# Reading an antibody interface on an HPt domain

The surface covered by this antibody Fv was almost entirely helical, with exposed leucines and tyrosines lying among polar and charged side chains. It belonged to an HPt domain-containing protein from Alphaproteobacteria. All structures and binding effects described here were inferred by computation, and none was observed in an experiment.

Target sequence: MRAEVPACVGIRRESVLVDLVHLSKYTLGDRSLECELLGLFRSQSGVYLQRLETAASLAEWKDVAHSLKGSARGIGAWAVGDQAEMAEQMADLDGASREDALIKVRGAIDETIAHVAVLLAD

Starting antibody: VH: QVQLVQSGAEVKKPGASVKVSCKASGYTSLNYYIHWVRQAPGQGLEWVGWIYFGNGVAFYAQKFRGRVTMTRDTSISTAYMELSRLRSDDTAVYYCARHHVGGLPGALDYWGRGTLVTVSS VL: QAVLTQPPSVSGAPGQRVTISCTGSSSNLGDDDNVHWYQQLPGTAPKLLIYGNNRRPSGVPDRFSGSKSGTSASLAITGLQAEDEADYYCQSEGDGFLIAVFGGGTQLTVL

Co-folded model of the target and the binder:
């Protein structure tokens, strides 16, 4: 009888930093490809965040947010994807709304990248 | 101005391999993907895969996995696509096209002129 | 590999308006998916015509427009001109990492 791993039961989606089951759907279980895609997300997340911070228009902001959402959901980084979606759906880019969105996106990215670093160290 | 310059036409026999090149110029960042898209005679566009130019990570359409390899050489700003175990239905024009990181996902803003690969006995 | 559905051909006279449809599923042309359009003139490579559903790159005339609703997208061409005679492809991202999903293409004939 295999030992049960109860830590995964009941965890809400936003508490899962990287869903490796989802990632394996695209990699067909190729661990080397999974590591490469996780590394790519890590290397590019800073670029997306910087572009959000410097976006000159709502249109540019939405484009960058959409790109981050797609990249994050592709690797199963649901929390980053969710915050990027919220940023994408903003009606305007006033300073308070912009700063609040950036704090949430950056927080999700920082948590996820720390987890990716642990995964790639294994 | 961004340009993608592709290698010349190839004629191959079934079972051979072909390697097509795509040289990017007019763009200094490594933050872009090169997609490869083929078009058989009289047919539509078929996506083959992409390579991220910054670190060489590649991702292939499932139909081509095991037969296609994408590489790049940053010193000459060139991406390559190699297709092995060629068969007659691989006859097509092979395009490279660019997706800039931070742009809309999958928008291919610049295209090479294409490389005709003919596979015949 | 998934393919978006386009009519194989459309036609119109100079000065008229034509539309080209592009239909997918929730997985390849859903609420989160943008649609891009390419023009392929005879004997040439495709060229980006519309991106992000309805945006025009620099140099594309405003008589080209795009829209998206549900799992369908549309390219409209007003003031049809002889040089618009070409093949037109829609494209969306699929699930996963920048997978390009193309339509089957539409041949536009200007009468």
């Amino acid at each position: 009888m295999r030992a049960e791993v109860p830590a995964c039961v009941g965890i809400r989606r936003e508490s899962v930093l990287v869903d490796l089951v989802h990632l394996s759907k695209y990699t067909l279980g190729d661990r080397s490809l999974e590591c490469e895609l996780l590394g790519l997300f890590r290397s590019q997340s800073g670029v997306y965040l910087q572009r959000l911070e410097t976006a000159a228009s709502l249109a540019e902001w939405k484009d960058v947010a959409h790109s981050l959402k797609g990249s994050a959901r592709g690797i199963g980084a649901w929390a980053v994807g969710d915050q990027a979606e919220m940023a994408e759906q903003m009606a305007d880019l006033d300073g308070a709304s912009r700063e609040d969105a950036l704090i949430k996106v950056r927080g999700a990215i920082d948590e996820t990248i720390a987890h990716v670093a642990v995964l790639l160290a294994d | 101005q961004v340009q993608l310059v592709q290698s010349g036409a190839e004629v191959k026999k079934p079972g051979a391999s072909v390697k097509v090149s795509c040289k990017a110029s007019g763009y200094t960042s490594l933050n872009y993907y090169i997609h490869w898209v083929r078009q058989a005679p009289g047919q539509g566009l078929e996506w083959v895969g992409w390579i991220y130019f910054g670190n060489g990570v590649a991702f292939y359409a499932q139909k081509f996995r095991g037969r296609v390899t994408m590489t790049r050489d940053t010193s000459i700003s060139t991406a390559y696509m190699e297709l092995s175990r060629l068969r007659s239905d691989d006859t097509a024009v092979y395009y490279c096209a660019r997706h800039h990181v931070g742009g809309l996902p999958g928008a291919l803003d610049y295209w090479g002129r294409g490389t005709l690969v003919t596979v015949s006995s | 590999q998934a393919v978006l559905t386009q009519p194989p051909s459309v036609s119109g006279a100079p000065g008229q308006r034509v539309t080209i449809s592009c239909t997918g599923s929730s997985s390849n042309l859903g609420d989160d998916d943008n649609v891009h359009w390419y023009q392929q003139l005879p004997g040439t490579a495709p060229k980006l015509l519309i991106y992000g559903n309805n945006r025009r790159p620099s140099g594309v005339p405003d008589r080209f427009s795009g829209s998206k609703s549900g799992t369908s997208a549309s390219l409209a061409i007003t003031g049809l001109q002889a040089e618009d005679e070409a093949d037109y492809y829609c494209q969306s991202e699929g699930d996963g990492f920048l997978i390009a999903v193309f339509g089957g293409g539409t041949q536009l004939t200007v009468l």

Antibody residues are labeled heavy or light and numbered sequentially along each chain, not by an antibody numbering scheme. Each candidate was made from the incumbent, the best design up to that point, and compared with it.

## 1. Heavy Val57His

The modeled complex suggested that heavy Val57His, in CDR-H2, greatly loosened binding relative to the incumbent. Valine had rested against target Glu36. With histidine, the antibody could not be placed reliably, so there were no new contacts to read. A larger, more polar ring may have fitted poorly where a compact side chain had sat. The starting design remained the incumbent.

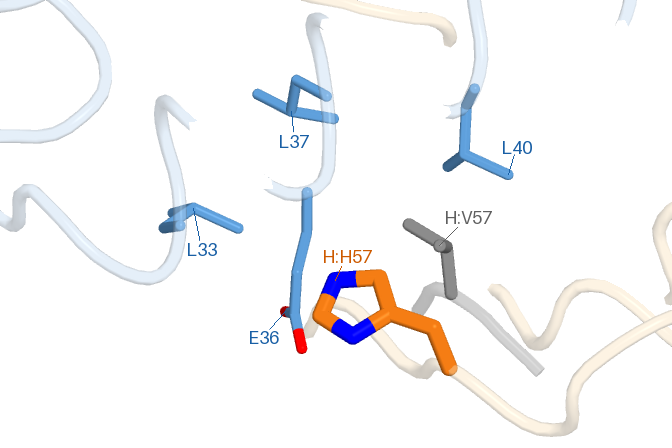
Heavy Val57His is shown with the old side chain in gray, the new one in orange, and target Leu33, Glu36, Leu37 and Leu40 in blue. Dashes in these pictures mark polar contacts in a single prediction; the text follows the consensus of the predictions, so the two can differ.

## 2. Light Asp32Tyr

The predicted affinity of the light Asp32Tyr candidate, altered in CDR-L1, was far lower than the incumbent's. Aspartate had formed salt bridges with target Lys69 and Arg73, although it also lay near the like charge of target Glu85. Tyrosine yielded no trustworthy pose. It removed the charge and added bulk at once, and either could have been responsible. Aspartate stayed.

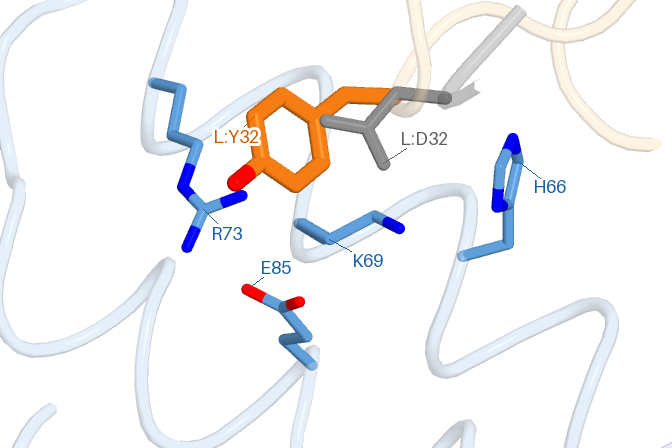
Light Asp32Tyr is shown with target His66, Lys69, Arg73 and Glu85.

## 3. Heavy Pro105Leu

One would have expected heavy Pro105Leu, in CDR-H3, to bind about as tightly as the incumbent. Proline had packed against target His66. Leucine kept that contact and reached target Asp63, while light Asp95 gained a hydrogen bond to target Tyr26. Laying hydrocarbon against a carboxylate generally earns little, which may explain why the extra reach went unrewarded. The replacement was not kept.

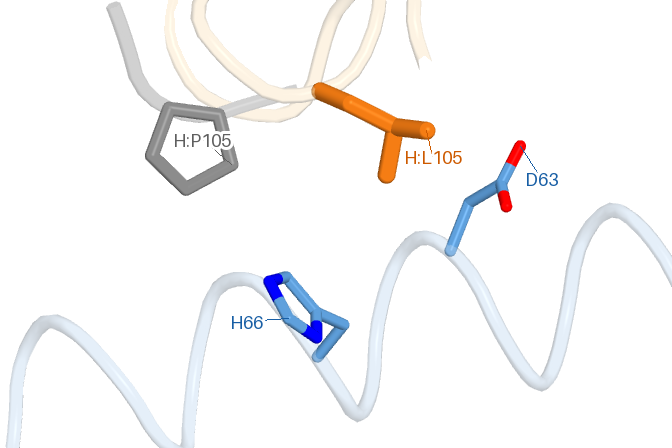
Heavy Pro105Leu is shown by target Asp63 and His66, with the old binder laid onto the new pose.

## 4. Heavy Leu104Lys

For heavy Leu104Lys, also in CDR-H3, the computed verdict was essentially unchanged binding. Neither leucine nor lysine held a steady contact with the target, so the added positive charge apparently found no partner. The hydrogen bond from light Asp95 to target Tyr26 appeared again without evident benefit. The incumbent stood.

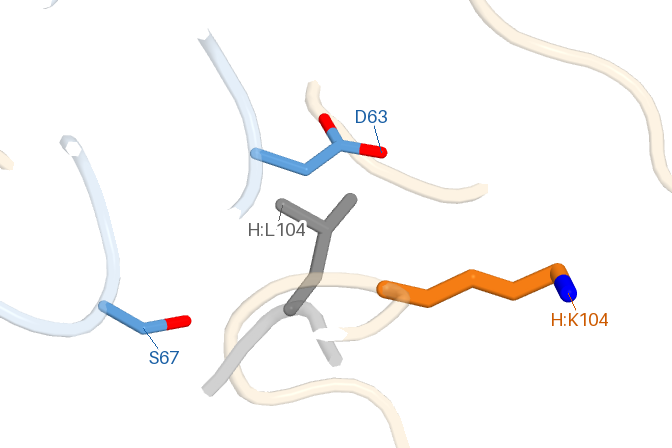
Heavy Leu104Lys is shown with target Asp63 and Ser67.

## 5. Heavy Pro105Ala and light Asn34Ser

With heavy Pro105Ala in CDR-H3 and light Asn34Ser in CDR-L1 applied together, binding was predicted to be enhanced. Alanine touched target His66 as proline had, while serine preserved asparagine's hydrogen bond to that histidine and also packed against it. Elsewhere, light Arg55 gained a hydrogen bond to the backbone of target Ala59, and light Asp95 hydrogen-bonded to target Tyr26.

Smaller side chains around the histidine may have let the surfaces settle closer, but neither replacement could be credited alone. Both passed into the new incumbent.

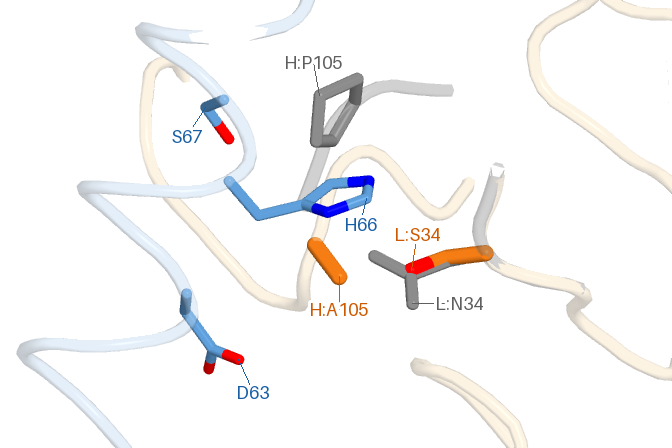
Heavy Pro105Ala and light Asn34Ser are shown by target Asp63, His66 and Ser67, with the old binder laid onto the new pose.

## 6. Heavy His100Glu

The model suggested that heavy His100Glu, in CDR-H3, tightened binding. Both histidine and glutamate only grazed target Arg51. Meanwhile, heavy Tyr33 lost its packing on target Leu40, and target His66 lost its contact with heavy Ala105 and its hydrogen bond to light Ser34. The contacts therefore did not explain the gain. Attraction between glutamate and arginine, which acts without close contact, was a plausible cause. This candidate became the incumbent.

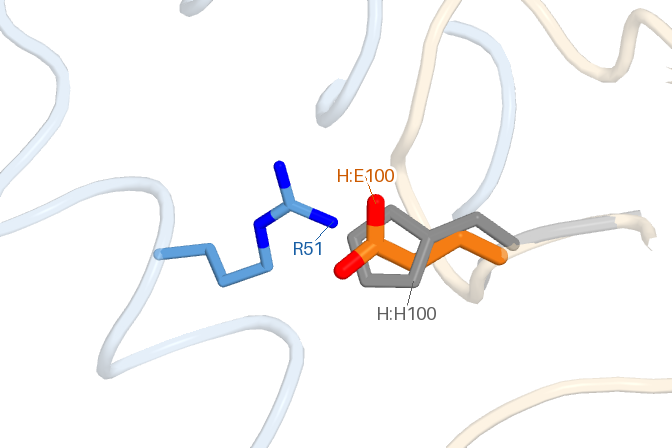
Heavy His100Glu is shown with target Arg51.

## 7. Heavy Gly102Ala

The computed affinity of heavy Gly102Ala, another CDR-H3 candidate, seemed about the same as the incumbent's. Glycine had skimmed target Tyr48, Arg51, Asp63, Val64 and Ser67. Alanine packed against target Tyr48 and Arg51, and light Ser34 recovered its hydrogen bond to target His66. There was evidently room for a methyl group but little to gain from it, and glycine was retained.

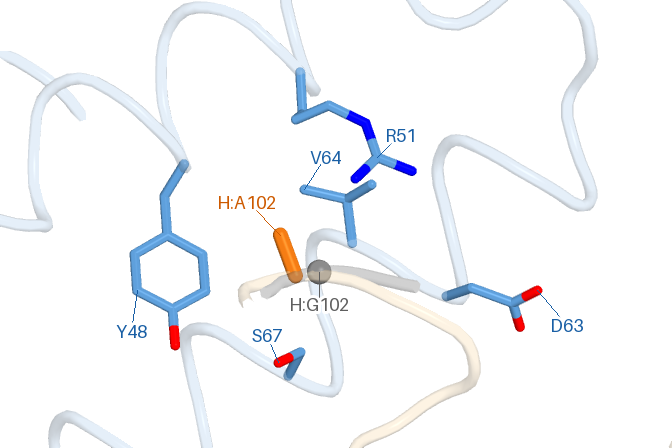
Heavy Gly102Ala is shown among target Tyr48, Arg51, Asp63, Val64 and Ser67.

## 8. Heavy Glu100Tyr and light Glu93Leu

The candidate combining heavy Glu100Tyr in CDR-H3 with light Glu93Leu in CDR-L3 was expected to bind far more weakly. In the incumbent, heavy Glu100 lay just within reach of target Arg51, and light Glu93 both packed against and hydrogen-bonded to target His66. The candidate had no dependable pose. Taking carboxylates away from two polar partners was a likely cause, though the blame could not be divided. Neither replacement was kept.

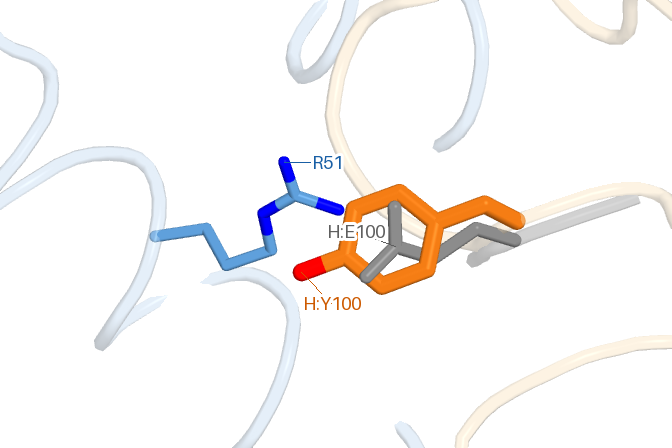
Heavy Glu100Tyr is shown by target Arg51, with the candidate laid onto the earlier design's pose.

## 9. Light Asp32Asn

The prediction for light Asp32Asn was binding on a par with the incumbent. The salt bridges to target Lys69 and Arg73 gave way to a hydrogen bond with the arginine, and the like-charge pairing with target Glu85 disappeared. Heavy Ala105 regained its packing and light Ser34 its hydrogen bond at target His66, while light Phe97 reached target Leu40.

These gains and the relief of repulsion may have offset the lost bridges. Since a neutral residue was tolerated, the earlier tyrosine had probably suffered from its size or shape. Aspartate remained.

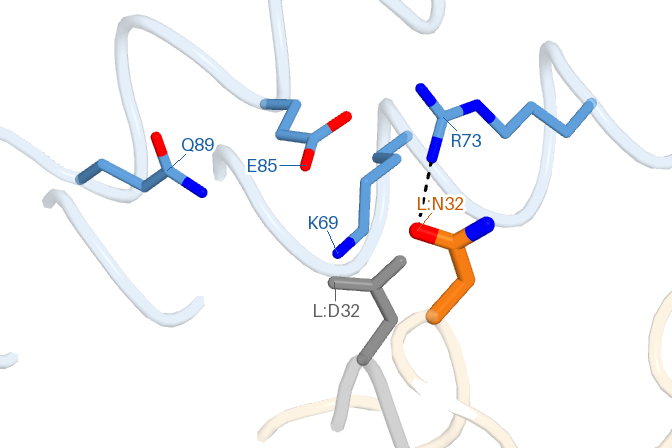
Light Asp32Asn is shown with target Lys69, Arg73, Glu85 and Gln89.

## 10. Heavy Asn55Leu

With heavy Asn55Leu in CDR-H2, predicted binding was enhanced. Asparagine had only brushed target Leu40 and Ser43, whereas leucine settled against target Leu40. An exposed leucine on a helix offers a polar amide little, but another aliphatic side chain can shield it from water. That burial probably accounted for the improvement, and the replacement was carried forward.

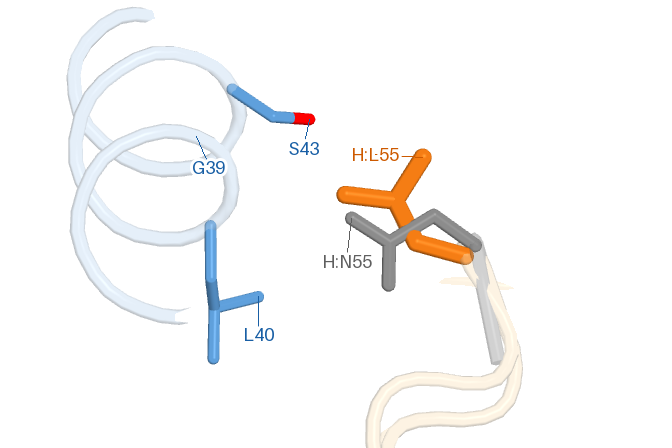
Heavy Asn55Leu is shown with target Gly39, Leu40 and Ser43.

## 11. Heavy Tyr52Asp and light Asp33Asn

Modeling indicated that heavy Tyr52Asp in CDR-H2, together with light Asp33Asn in CDR-L1, tightened binding. Tyrosine had lain against target Leu40 and Gln44, and aspartate kept only the leucine contact. Light residue 33 scarcely touched target His66 in either form. Heavy Val57 gained packing on target Leu40, while light Asp32 lost its packing on target Lys69.

Removing the aromatic ring may have let CDR-H2 close around the target leucine, but the contacts gave no clear explanation, and neither replacement was tested alone. Both entered the incumbent.

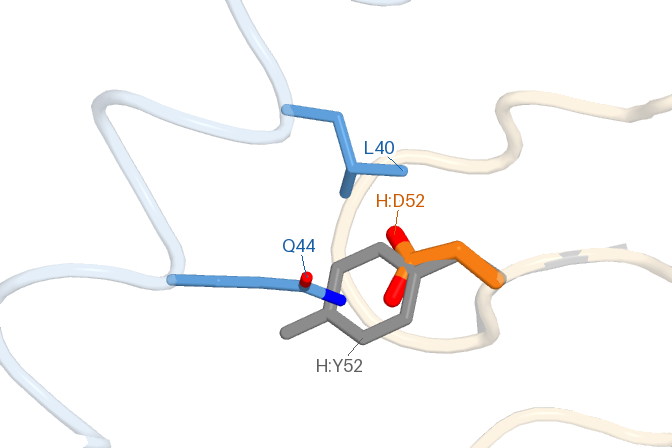
Heavy Tyr52Asp is shown with target Leu40 and Gln44.

## 12. Heavy Glu100Tyr

Tried alone, heavy Glu100Tyr had a lower predicted affinity than the incumbent. By this stage the glutamate formed a salt bridge with target Arg51. Tyrosine packed against the arginine, but an aromatic contact apparently could not repay the lost charge pair. The drop was milder than in candidate 8, hinting that light Glu93Leu had contributed there, although the incumbents differed. Glutamate stayed.

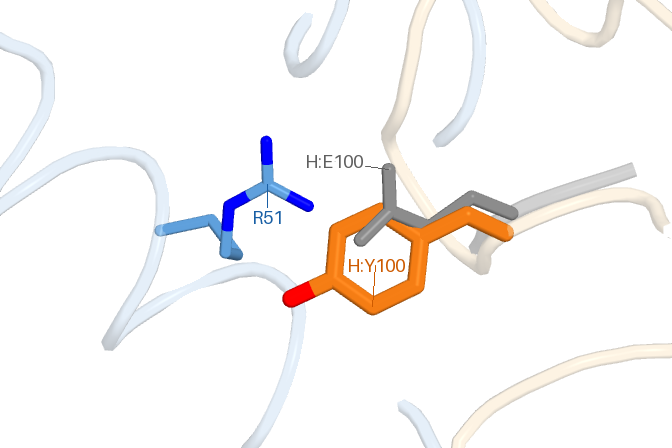
Heavy Glu100Tyr is shown with target Arg51.

## 13. Heavy Glu100Met

One would have expected the heavy Glu100Met candidate to bind more weakly than the incumbent. The salt bridge to target Arg51 dwindled to a glancing contact, and renewed packing of light Asp32 on target Lys69 did not compensate. Methionine is flexible and roughly as long as glutamate but uncharged, so this comparison pointed to charge as the useful property. The incumbent was unchanged.

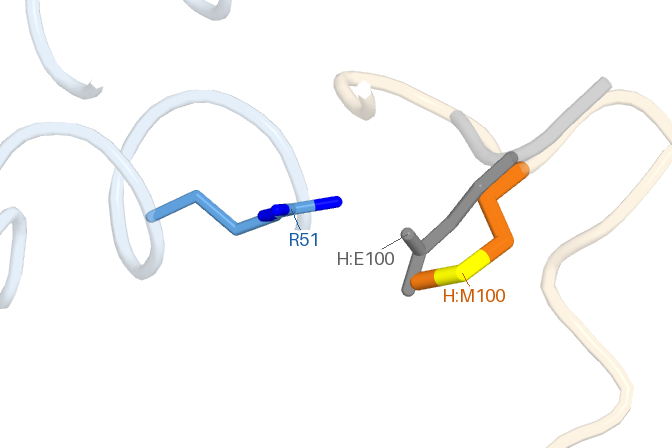
Heavy Glu100Met is shown with target Arg51.

## 14. Light Glu93Gln

For light Glu93Gln, in CDR-L3, the computed call was weakened binding. Glutamate had hydrogen-bonded to target His66 and packed against it, whereas glutamine made no lasting contact with the target. The two have nearly the same shape, which suggested that the histidine needed the stronger, charged acceptor of a carboxylate. The replacement was dropped.

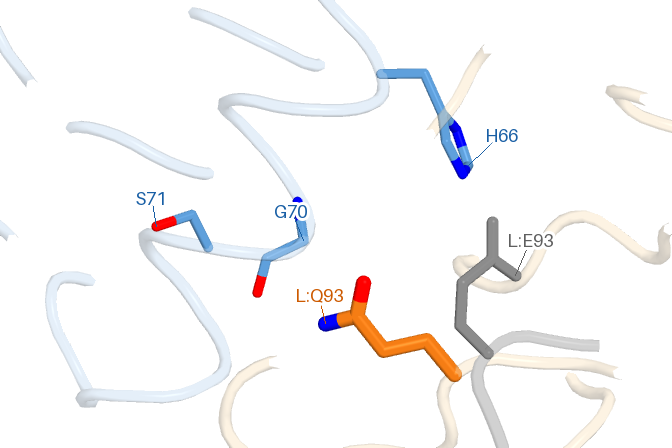
Light Glu93Gln is shown with target His66, Gly70 and Ser71.

## 15. Heavy Asp52Arg and heavy Glu100Asn

With heavy Asp52Arg and heavy Glu100Asn applied, binding was predicted to be greatly reduced. Arginine kept the contact with target Leu40 and added a hydrogen bond to target Gln44, but asparagine barely reached target Arg51, and the salt bridge was gone. Heavy Leu55 also left target Leu40, although heavy Tyr33 and light Phe97 gained contact with it and light Asp95 made a backbone hydrogen bond to target Tyr26.

The lost charge pair and disturbed leucine packing plausibly outweighed the new contacts, though each replacement's share was unknown. Neither was kept.

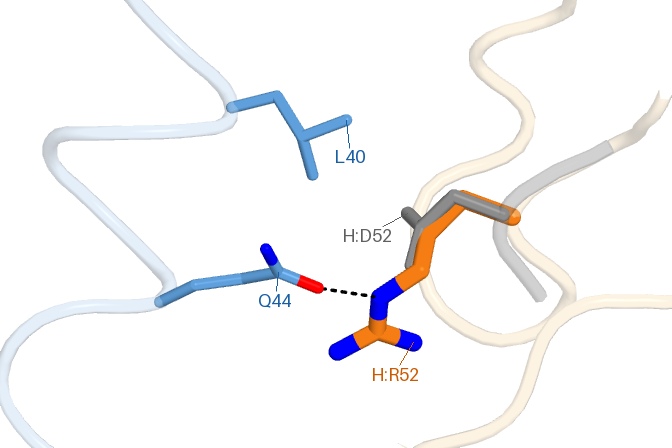
Heavy Asp52Arg is shown with target Leu40 and Gln44.

## 16. Light Asp32Phe

The modeled complex suggested that light Asp32Phe loosened binding sharply. Phenylalanine lay against target Arg73 and Glu85 in place of aspartate's salt bridges to target Lys69 and Arg73, and light Ile99 gained contact with target Tyr26. A bulky nonpolar ring probably screened charged groups from water without supplying polar partners. That reading fitted the poor result with tyrosine and the tolerance of asparagine. The incumbent stood.

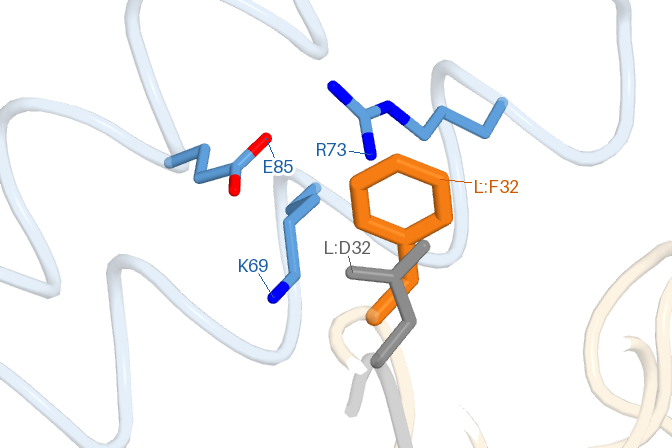
Light Asp32Phe is shown with target Lys69, Arg73 and Glu85.

## The highest-ranked design

Candidate 11 was the best of the series, with predicted binding far better than the starting antibody's and a confidently modeled interface. It carried heavy Tyr52Asp, Asn55Leu, His100Glu and Pro105Ala, along with light Asp33Asn and Asn34Ser.

Final antibody: VH: QVQLVQSGAEVKKPGASVKVSCKASGYTSLNYYIHWVRQAPGQGLEWVGWIDFGLGVAFYAQKFRGRVTMTRDTSISTAYMELSRLRSDDTAVYYCARHEVGGLAGALDYWGRGTLVTVSS VL: QAVLTQPPSVSGAPGQRVTISCTGSSSNLGDDNSVHWYQQLPGTAPKLLIYGNNRRPSGVPDRFSGSKSGTSASLAITGLQAEDEADYYCQSEGDGFLIAVFGGGTQLTVL

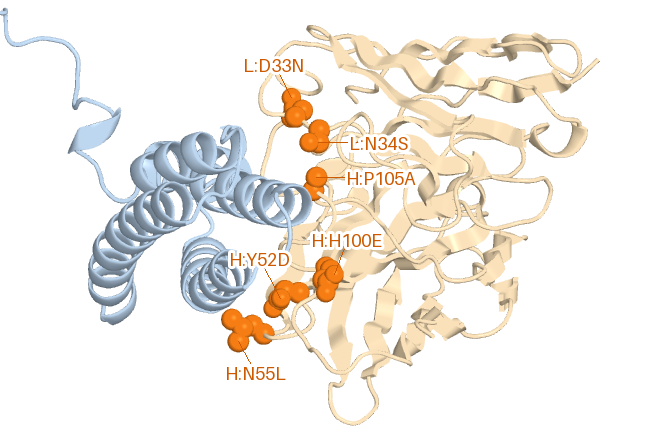
The whole final complex is shown with the target in pale blue, the binder in pale orange, and side chains that differ from the start as orange spheres.

## What the target wanted from a binder

The predictions favored glutamate at heavy 100, facing target Arg51, and at light 93, facing target His66. At light 32, beside target Lys69 and Arg73, they favored a small polar residue, with aspartate and asparagine about equal. Around target Leu40 they favored aliphatic packing from heavy Leu55 and Val57. Heavy Ala105 with light Ser34, and heavy Asp52 with light Asn33, were supported only as pairs.

Other positions carried the modeled interface but were never varied. Heavy Trp50 covered target Leu40, heavy Phe59 met target Tyr26 and Leu33, heavy Val101 lay on target Gln44, Val47 and Tyr48, and light Phe97 met target Leu37, Gly74 and Ile75. Polar links joined heavy Tyr33 to target Gln44, light Arg55 to target Asp63, and both heavy Arg65 and light Asp95 to target Tyr26.

The predictions argued against aromatic rings at light 32, histidine at heavy 57, and neutral replacements for either key glutamate. Extra bulk at heavy 102 or 105 and a positive charge at heavy 104 brought no clear benefit. Overall, they favored matching each side chain to the chemistry of its partner over simply adding contacts.